# A helical minibinder against a DUF2267 domain-containing protein

The target, from Salinisphaera hydrothermalis: MQTEEFVSEVARAADLSDQDEAATIAHATVETICAHLPAEQVRELASQLPREMTRAAEDGRTQTTENPAEISQDEFFQQVAIRAERDRAEIEPAVRAAITVFKRALSRGETTDIVLDAPRELDALLTA

The starting binder, a 78-residue minibinder: NDLRARLRRRRELRRRRKRIERRIDRAESLIKRYLEELEDSDDDDDDDEEIAYFIQFLIFALRRNARRLRRVLAEEAQ

Folding the sequences together gives this model.
Amino acid sequence: MQTEEFVSEVARAADLSDQDEAATIAHATVETICAHLPAEQVRELASQLPREMTRAAEDGRTQTTENPAEISQDEFFQQVAIRAERDRAEIEPAVRAAITVFKRALSRGETTDIVLDAPRELDALLTA
Amino acid sequence: NDLRARLRRRRELRRRRKRIERRIDRAESLIKRYLEELEDSDDDDDDDEEIAYFIQFLIFALRRNARRLRRVLAEEAQ
């Protein structure tokens, strides 16, 4: 999946007409997920992402460790909103869409490993 | 030098093993929970199909991580 296709799918799923807004939210979403995955896991998944999303994953990797802290779903959305410089309530549907597209960009094996490595309170969000 | 490298490698293998073991434990717990939900579901065919699909996804993850665990254990034995 190429970067343009990734961003376009996020925009479509989130009903956004602004591709730059979709790209910003997609980047913030991927970065925030990867900031809460083990660093080794982020290195593995980054090779499956298009170039601009690989950059987002690497940004997140610089913020995580091999034993990342647990966070709540509310904290997750708040962190995405901060990184995207958007209001949390307004971006939540777009963030959910970005997660869906992110999962489609990855192999089945990588997706299942991510669900099992991620903070436990994000299970519902990552399995939706 | 060589000692530092061996110590880093052993620590890396231990971390990898523990992560794989956590994934396996978590997958088994989730499979058990979702199987119980299938037993309790009466009339929602769409939810049952999604649950069954996810259980298959979790079984796939178990098999994948079981293979990885064998490889890590083999490396630790060397």
């Amino acid at each position: 999946m190429q970067t343009e296709e990734f961003v376009s799918e996020v925009a479509r799923a989130a009903d956004l007409s602004d591709q730059d807004e979709a790209a910003t939210i997609a980047h913030a979403t991927v970065e925030t997920i990867c900031a809460h995955l083990p660093a080794e896991q982020v290195r593995e998944l980054a090779s499956q992402l298009p170039r601009e999303m690989t950059r987002a994953a690497e940004d997140g990797r610089t913020q995580t460790t091999e034993n990342p802290a647990e966070i709540s779903q509310d904290e997750f959305f708040q962190q995405v909103a901060i990184r995207a410089e958007r209001d949390r309530a307004e971006i939540e549907p777009a963030v959910r869409a970005a997660i869906t597209v992110f999962k489609r960009a990855l192999s089945r094996g990588e997706t299942t490993d991510i669900v099992l490595d991620a903070p436990r309170e994000l299970d519902a969000l990552l399995t939706a | 030098n060589d000692l530092r490298a061996r110590l880093r490698r052993r620590r890396e293998l231990r971390r990898r093993r523990k992560r794989i073991e956590r994934r396996i434990d978590r997958a088994e717990s989730l499979i058990k929970r979702y199987l119980e939900e299938l037993e309790d579901s009466d009339d929602d065919d769409d939810d049952d199909e999604e649950i069954a699909y996810f259980i298959q996804f979790l079984i796939f993850a178990l098999r994948r991580n079981a293979r990885r665990l064998r490889r890590v254990l083999a490396e630790e034995a060397q």

The site centres on the target's stretch from R108 to T127, which is mostly helical and mixes charged side chains, including D113, D117 and D123, with uncharged ones such as T112 and L116. Target residues near E40 and E66 lie along its margin. The binder meets this surface with the arginines of helix 1 and the phenylalanines and polar residues of helix 2.

All structures and effects on binding described here come from computational prediction, with no laboratory measurement. Each mutant is compared with the template, the best design up to that point, and every substitution is in the binder.

## Helix 2 and the surface around target G109

Mutant Q56Y is predicted to be indistinguishable from the template. Neither glutamine nor tyrosine makes a lasting contact with the target. The pose shifts, with binder Y34 gaining a hydrogen bond to target T127 and binder R23 losing its salt bridge to target D113, and these changes may offset each other. Q56 stays.

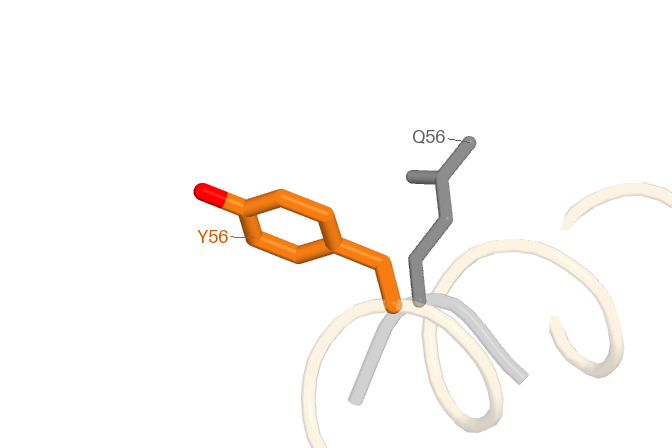
Q56Y, with no target residue near enough to draw; close-ups show the old side chain in gray, the new in orange and target residues in blue. These views use one predicted model apiece and draw its polar contacts as dashes; the discussion ignores those that don't recur across predictions.

With F60G, binding would probably be compromised. The phenylalanine rests against target R108 and G109, whereas glycine has no side chain to cover them, and binder F57 and A61 also lose their packing on target T112. Lost surface contact and glycine's weak helix propensity are both plausible causes. F60 is retained.

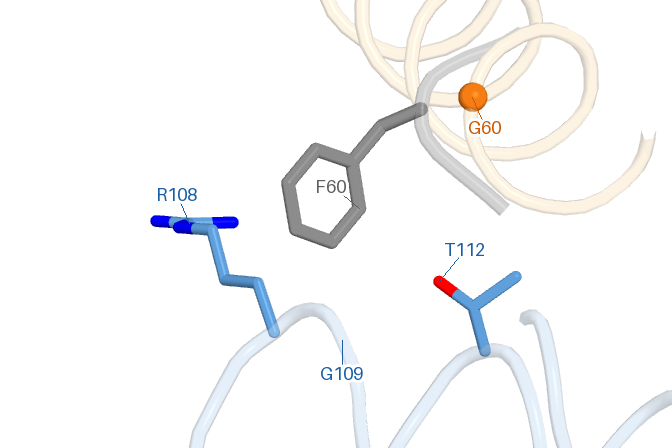
F60G beside target R108, G109 and T112.

The predicted result of R64K is improved binding. Lysine keeps the salt bridge to target D113 while giving up the arginine's packing on target G109. On helix 1, R22 gains a salt bridge to target E70 and hydrogen bonds to the backbone of target L116 and D117, although R23 and R26 lose some contacts. The benefit may therefore come from a resettling of the interface. This mutant becomes the template.

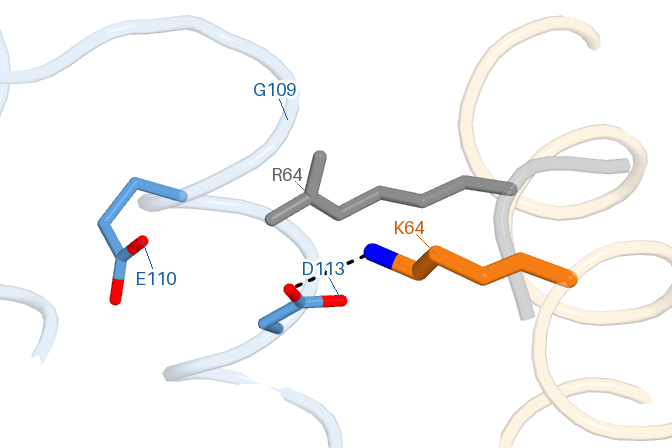
R64K beside target G109, E110 and D113.

## Helix 1 and the region of target L116 and D117

For R22K with R23N, the prediction is reduced binding. Lysine 22 still pairs with target E70 but loses the hydrogen bonds to the backbone of target L116, D117 and A118. Asparagine 23 keeps the packing on target L116, replaces the salt bridge to target D117 with a hydrogen bond, and no longer reaches target Q41. This mutant cannot apportion the loss between the substitutions, and neither is adopted.

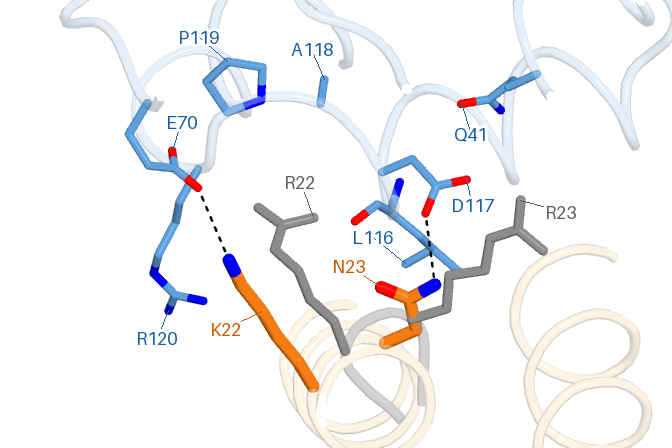
R22K and R23N with target Q41, E70, L116, D117 and A118 to R120.

R23W is predicted to be highly detrimental. The arginine lies against target L116 and bonds to target Q41 and D117; with tryptophan, no reliable pose emerges. There are thus no new contacts to interpret, though a large, rigid ring may fit poorly among these partners. The template is unchanged.

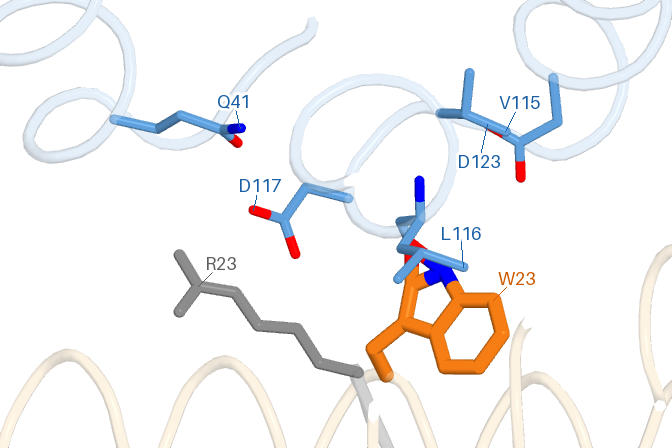
R23W among target Q41, V115, L116, D117 and D123.

Mutant R19M is likely to bind on a par with the template. Methionine preserves the packing on target P38 but cannot form the salt bridge to target E40, and binder R22 loses its pairing with target E70. These ion pairs appear dispensable here, perhaps because water competes for exposed charges. R19 remains.

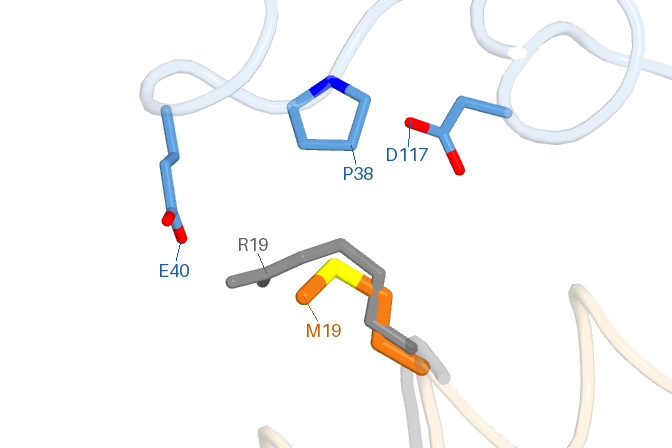
R19M beside target P38, E40 and D117.

The pair L30F and A61G is probably far looser than the template. On helix 1, leucine 30 only grazes the target, while phenylalanine packs on target L116 and D123. On helix 2, alanine 61 lightly touches target T112, D113 and L116, while glycine brushes only T112. Binder R15, R19 and R22 also lose contacts. Glycine may destabilize its helix, but the two effects are not separated, and the pair is set aside.

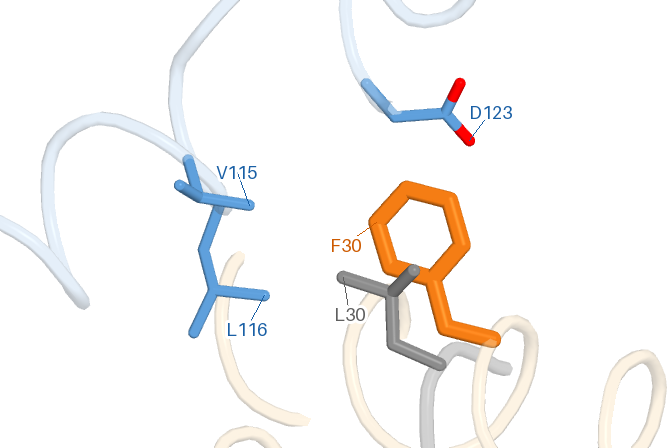
L30F beside target V115, L116 and D123.

If R23Y were made, binding would probably be severely compromised. As with tryptophan, no dependable pose is found to replace the one in which arginine engages target Q41, L116 and D117. Together the two mutants suggest that position 23 has little tolerance for aromatic bulk. R23 stays in the template.

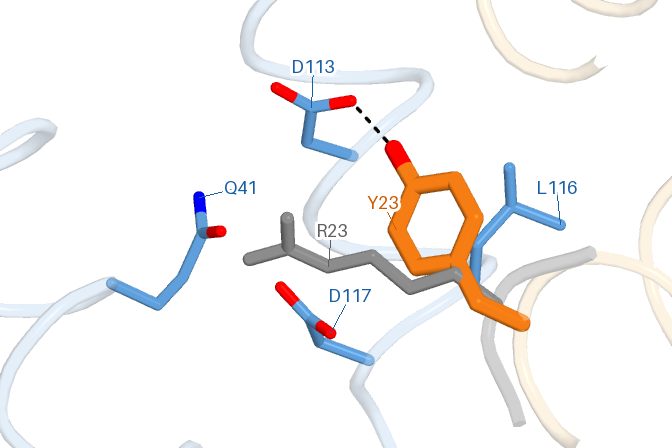
R23Y among target Q41, D113, L116 and D117.

## The margin near target N67 and the centre of the site

R15Q yields a predicted improvement in binding. The arginine packs against target E66 and forms a salt bridge with it; the glutamine instead makes a hydrogen bond to target N67 that involves the backbone. Removing a charge from this strongly positive helix may ease internal repulsion, though the contacts alone do not establish the cause. Q15 enters the template.

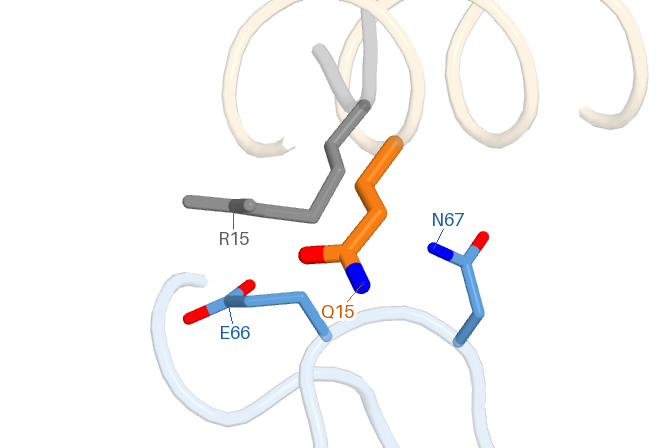
R15Q beside target E66 and N67.

For A61L, the prediction is greatly reduced binding. Leucine packs on target T112, D113 and L116, which alanine only skims, but binder K64 loses its salt bridge to target D113. Although binder R23 gains such a bridge, the larger side chain seems to crowd a close approach between helices and may bury the aspartate unfavorably. A61 is kept.

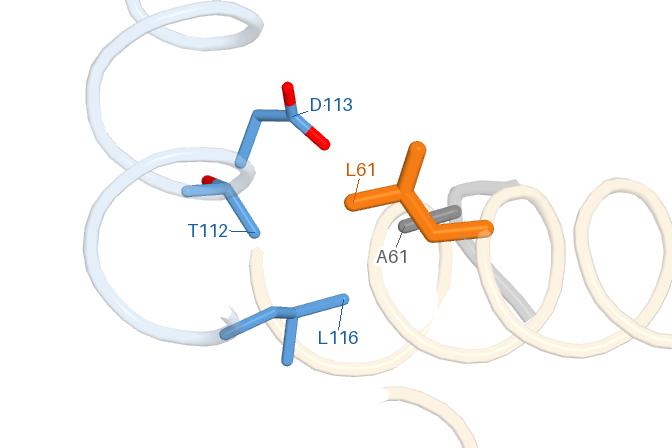
A61L against target T112, D113 and L116.

R26K is expected to be detrimental to binding. Lysine retains the salt bridge to target D123 and the hydrogen bond to the backbone of target V115, and adds contacts with target L116 and A118. However, the packing on target R120 disappears, as does the bond from binder R22 to the backbone of target L116. Arginine's flat guanidinium group may suit this surface better despite the nearby like charge. R26 is retained.

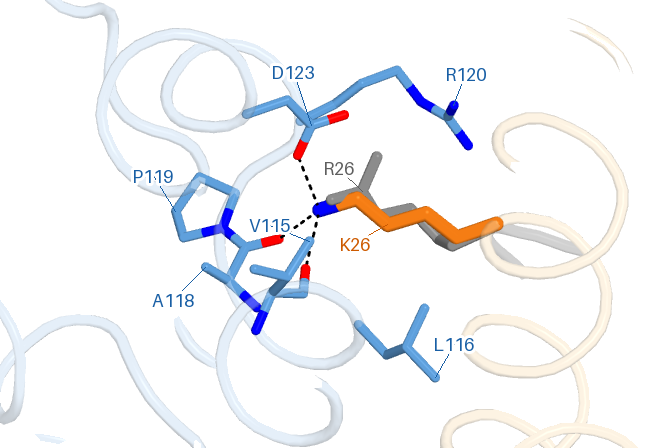
R26K with target V115, L116, A118 to R120 and D123.

The mutant combining R23N and L30F is likely tighter than the template. Asparagine 23 packs on target L116 and hydrogen-bonds to target D117 in place of the salt bridge. Phenylalanine 30 covers target V115, L116, D123 and T127, where leucine made at most glancing contact. Binder R19 leaves target E40 and E66 to pair with target D117 and pack on target P68.

Both substitutions are carried forward, although neither can claim the gain alone. Each appeared earlier in a mutant predicted to bind less well, which casts suspicion on their former partners, R22K and A61G.

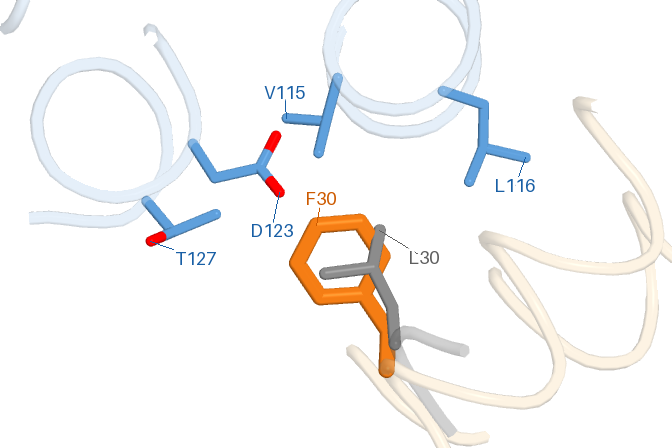
L30F against target V115, L116, D123 and T127.

## The basic and acidic residues of helix 1

Mutant R16K is probably indistinguishable from the template. R16 paired with target E40 in the starting design but now has no persistent contact, and neither does lysine. An exchange that conserves charge at a disengaged position would be expected to matter little. R16 stays.

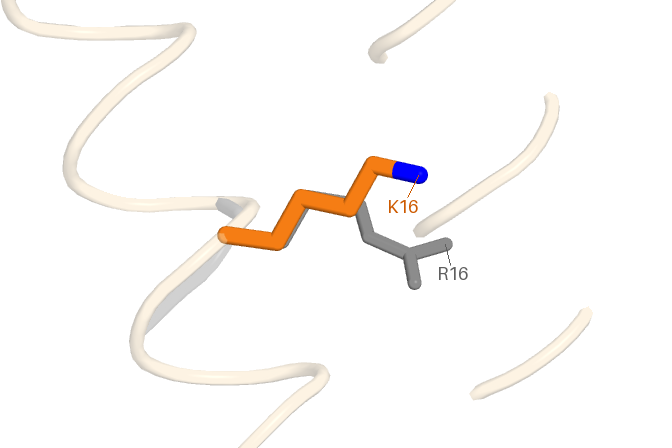
R16K, with no target residue near enough to draw.

With R22W, binding would probably be greatly impaired. Tryptophan packs on target R120 and keeps a hydrogen bond to the backbone of target L116, but forfeits the bond to the backbone of target A118 and the salt bridge to target E70. Added packing apparently cannot replace this polar network, and the template keeps R22.

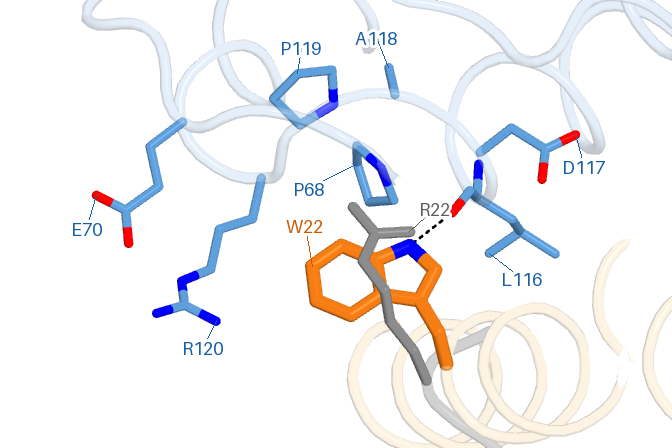
R22W with target P68, E70 and L116 to R120.

The predicted result of R26K with F57H is poorer binding. Lysine 26 keeps the arginine's partners and adds a hydrogen bond to the backbone of target A118. On helix 2, histidine 57 packs on target R108, G109 and T112, just as phenylalanine does. The contacts do not explain the decline. R26K was already unfavorable alone, so the effect of the more polar ring is uncertain. Neither is adopted.

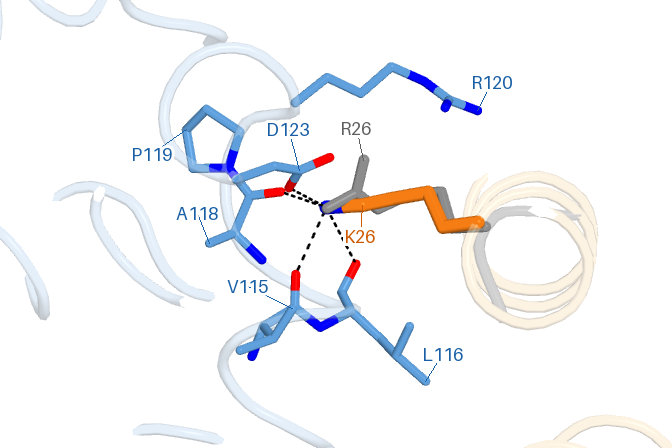
R26K with target V115, L116, A118 to R120 and D123.

For R22K alone, the model indicates reduced binding. Lysine only brushes the targets of arginine's bonds, the side chain of target E70 and the backbone of target L116 and A118. Binder R19 also swings from target D117 back toward target E40 and E66. Charge alone seems insufficient: the branched guanidinium group can bridge acceptors that a single amino group cannot easily span. R22 is retained.

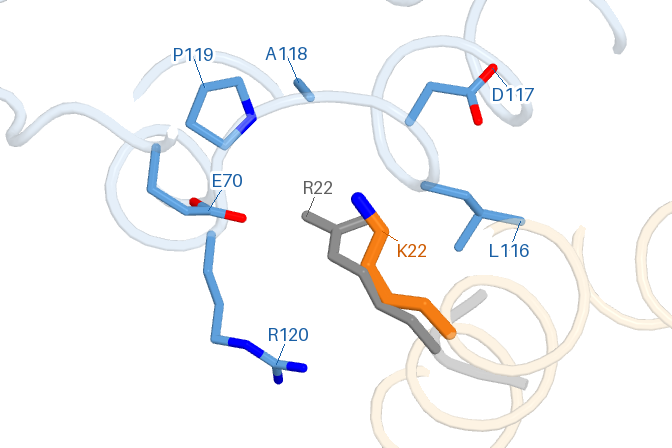
R22K with target E70 and L116 to R120.

D40A is predicted to be neutral for binding. This position in helix 1 has no stable contact with the target as either aspartate or alanine, which is consistent with the absence of an effect. The substitution is not taken up.

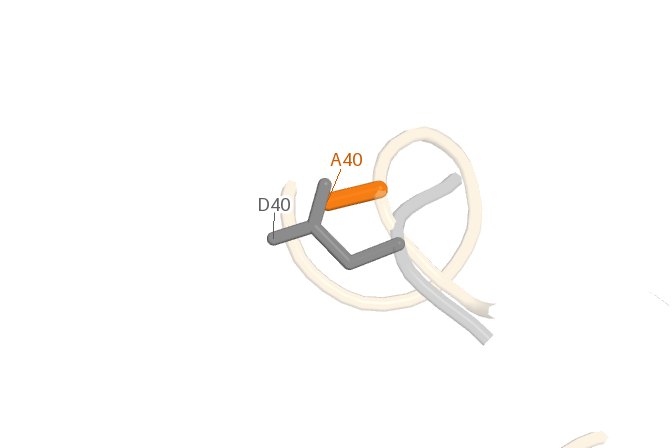
D40A, with no target residue near enough to draw.

## What the target asks of a binder

The best design carries R15Q, R23N, L30F and R64K. It has a confidently modelled interface and is predicted to bind far better than the starting design.

Its sequence: NDLRARLRRRRELRQRRKRIERNIDRAESFIKRYLEELEDSDDDDDDDEEIAYFIQFLIFALRKNARRLRRVLAEEAQ

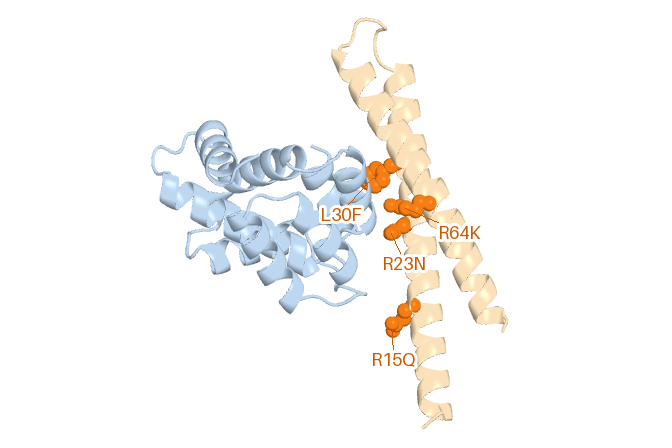
The final complex, with the target in pale blue, the binder in pale orange and side chains that differ from the start as orange spheres.

On helix 1, the predictions favor arginine at positions 22 and 26, where it bonds to the target backbone from V115 to A118 and pairs with target E70 and D123, respectively. They favor the combination of a compact, polar N23 at target D117 and an aromatic F30 over target V115, L116 and T127, along with a neutral Q15 near target N67.

On helix 2, they favor lysine at position 64 opposite target D113 and a small alanine at 61. Phenylalanines 54 and 57 cover the target surface around T112, and F60 is preferred to glycine. Binder positions 16, 19, 40 and 56 tolerate the substitutions tried.

The predictions disfavor large aromatics at binder positions 22 and 23, lysine at 22 or 26, leucine at 61, and glycine at 60 and possibly 61. At this site, the shape and hydrogen-bonding geometry of a side chain appear to matter more than added bulk or charge alone.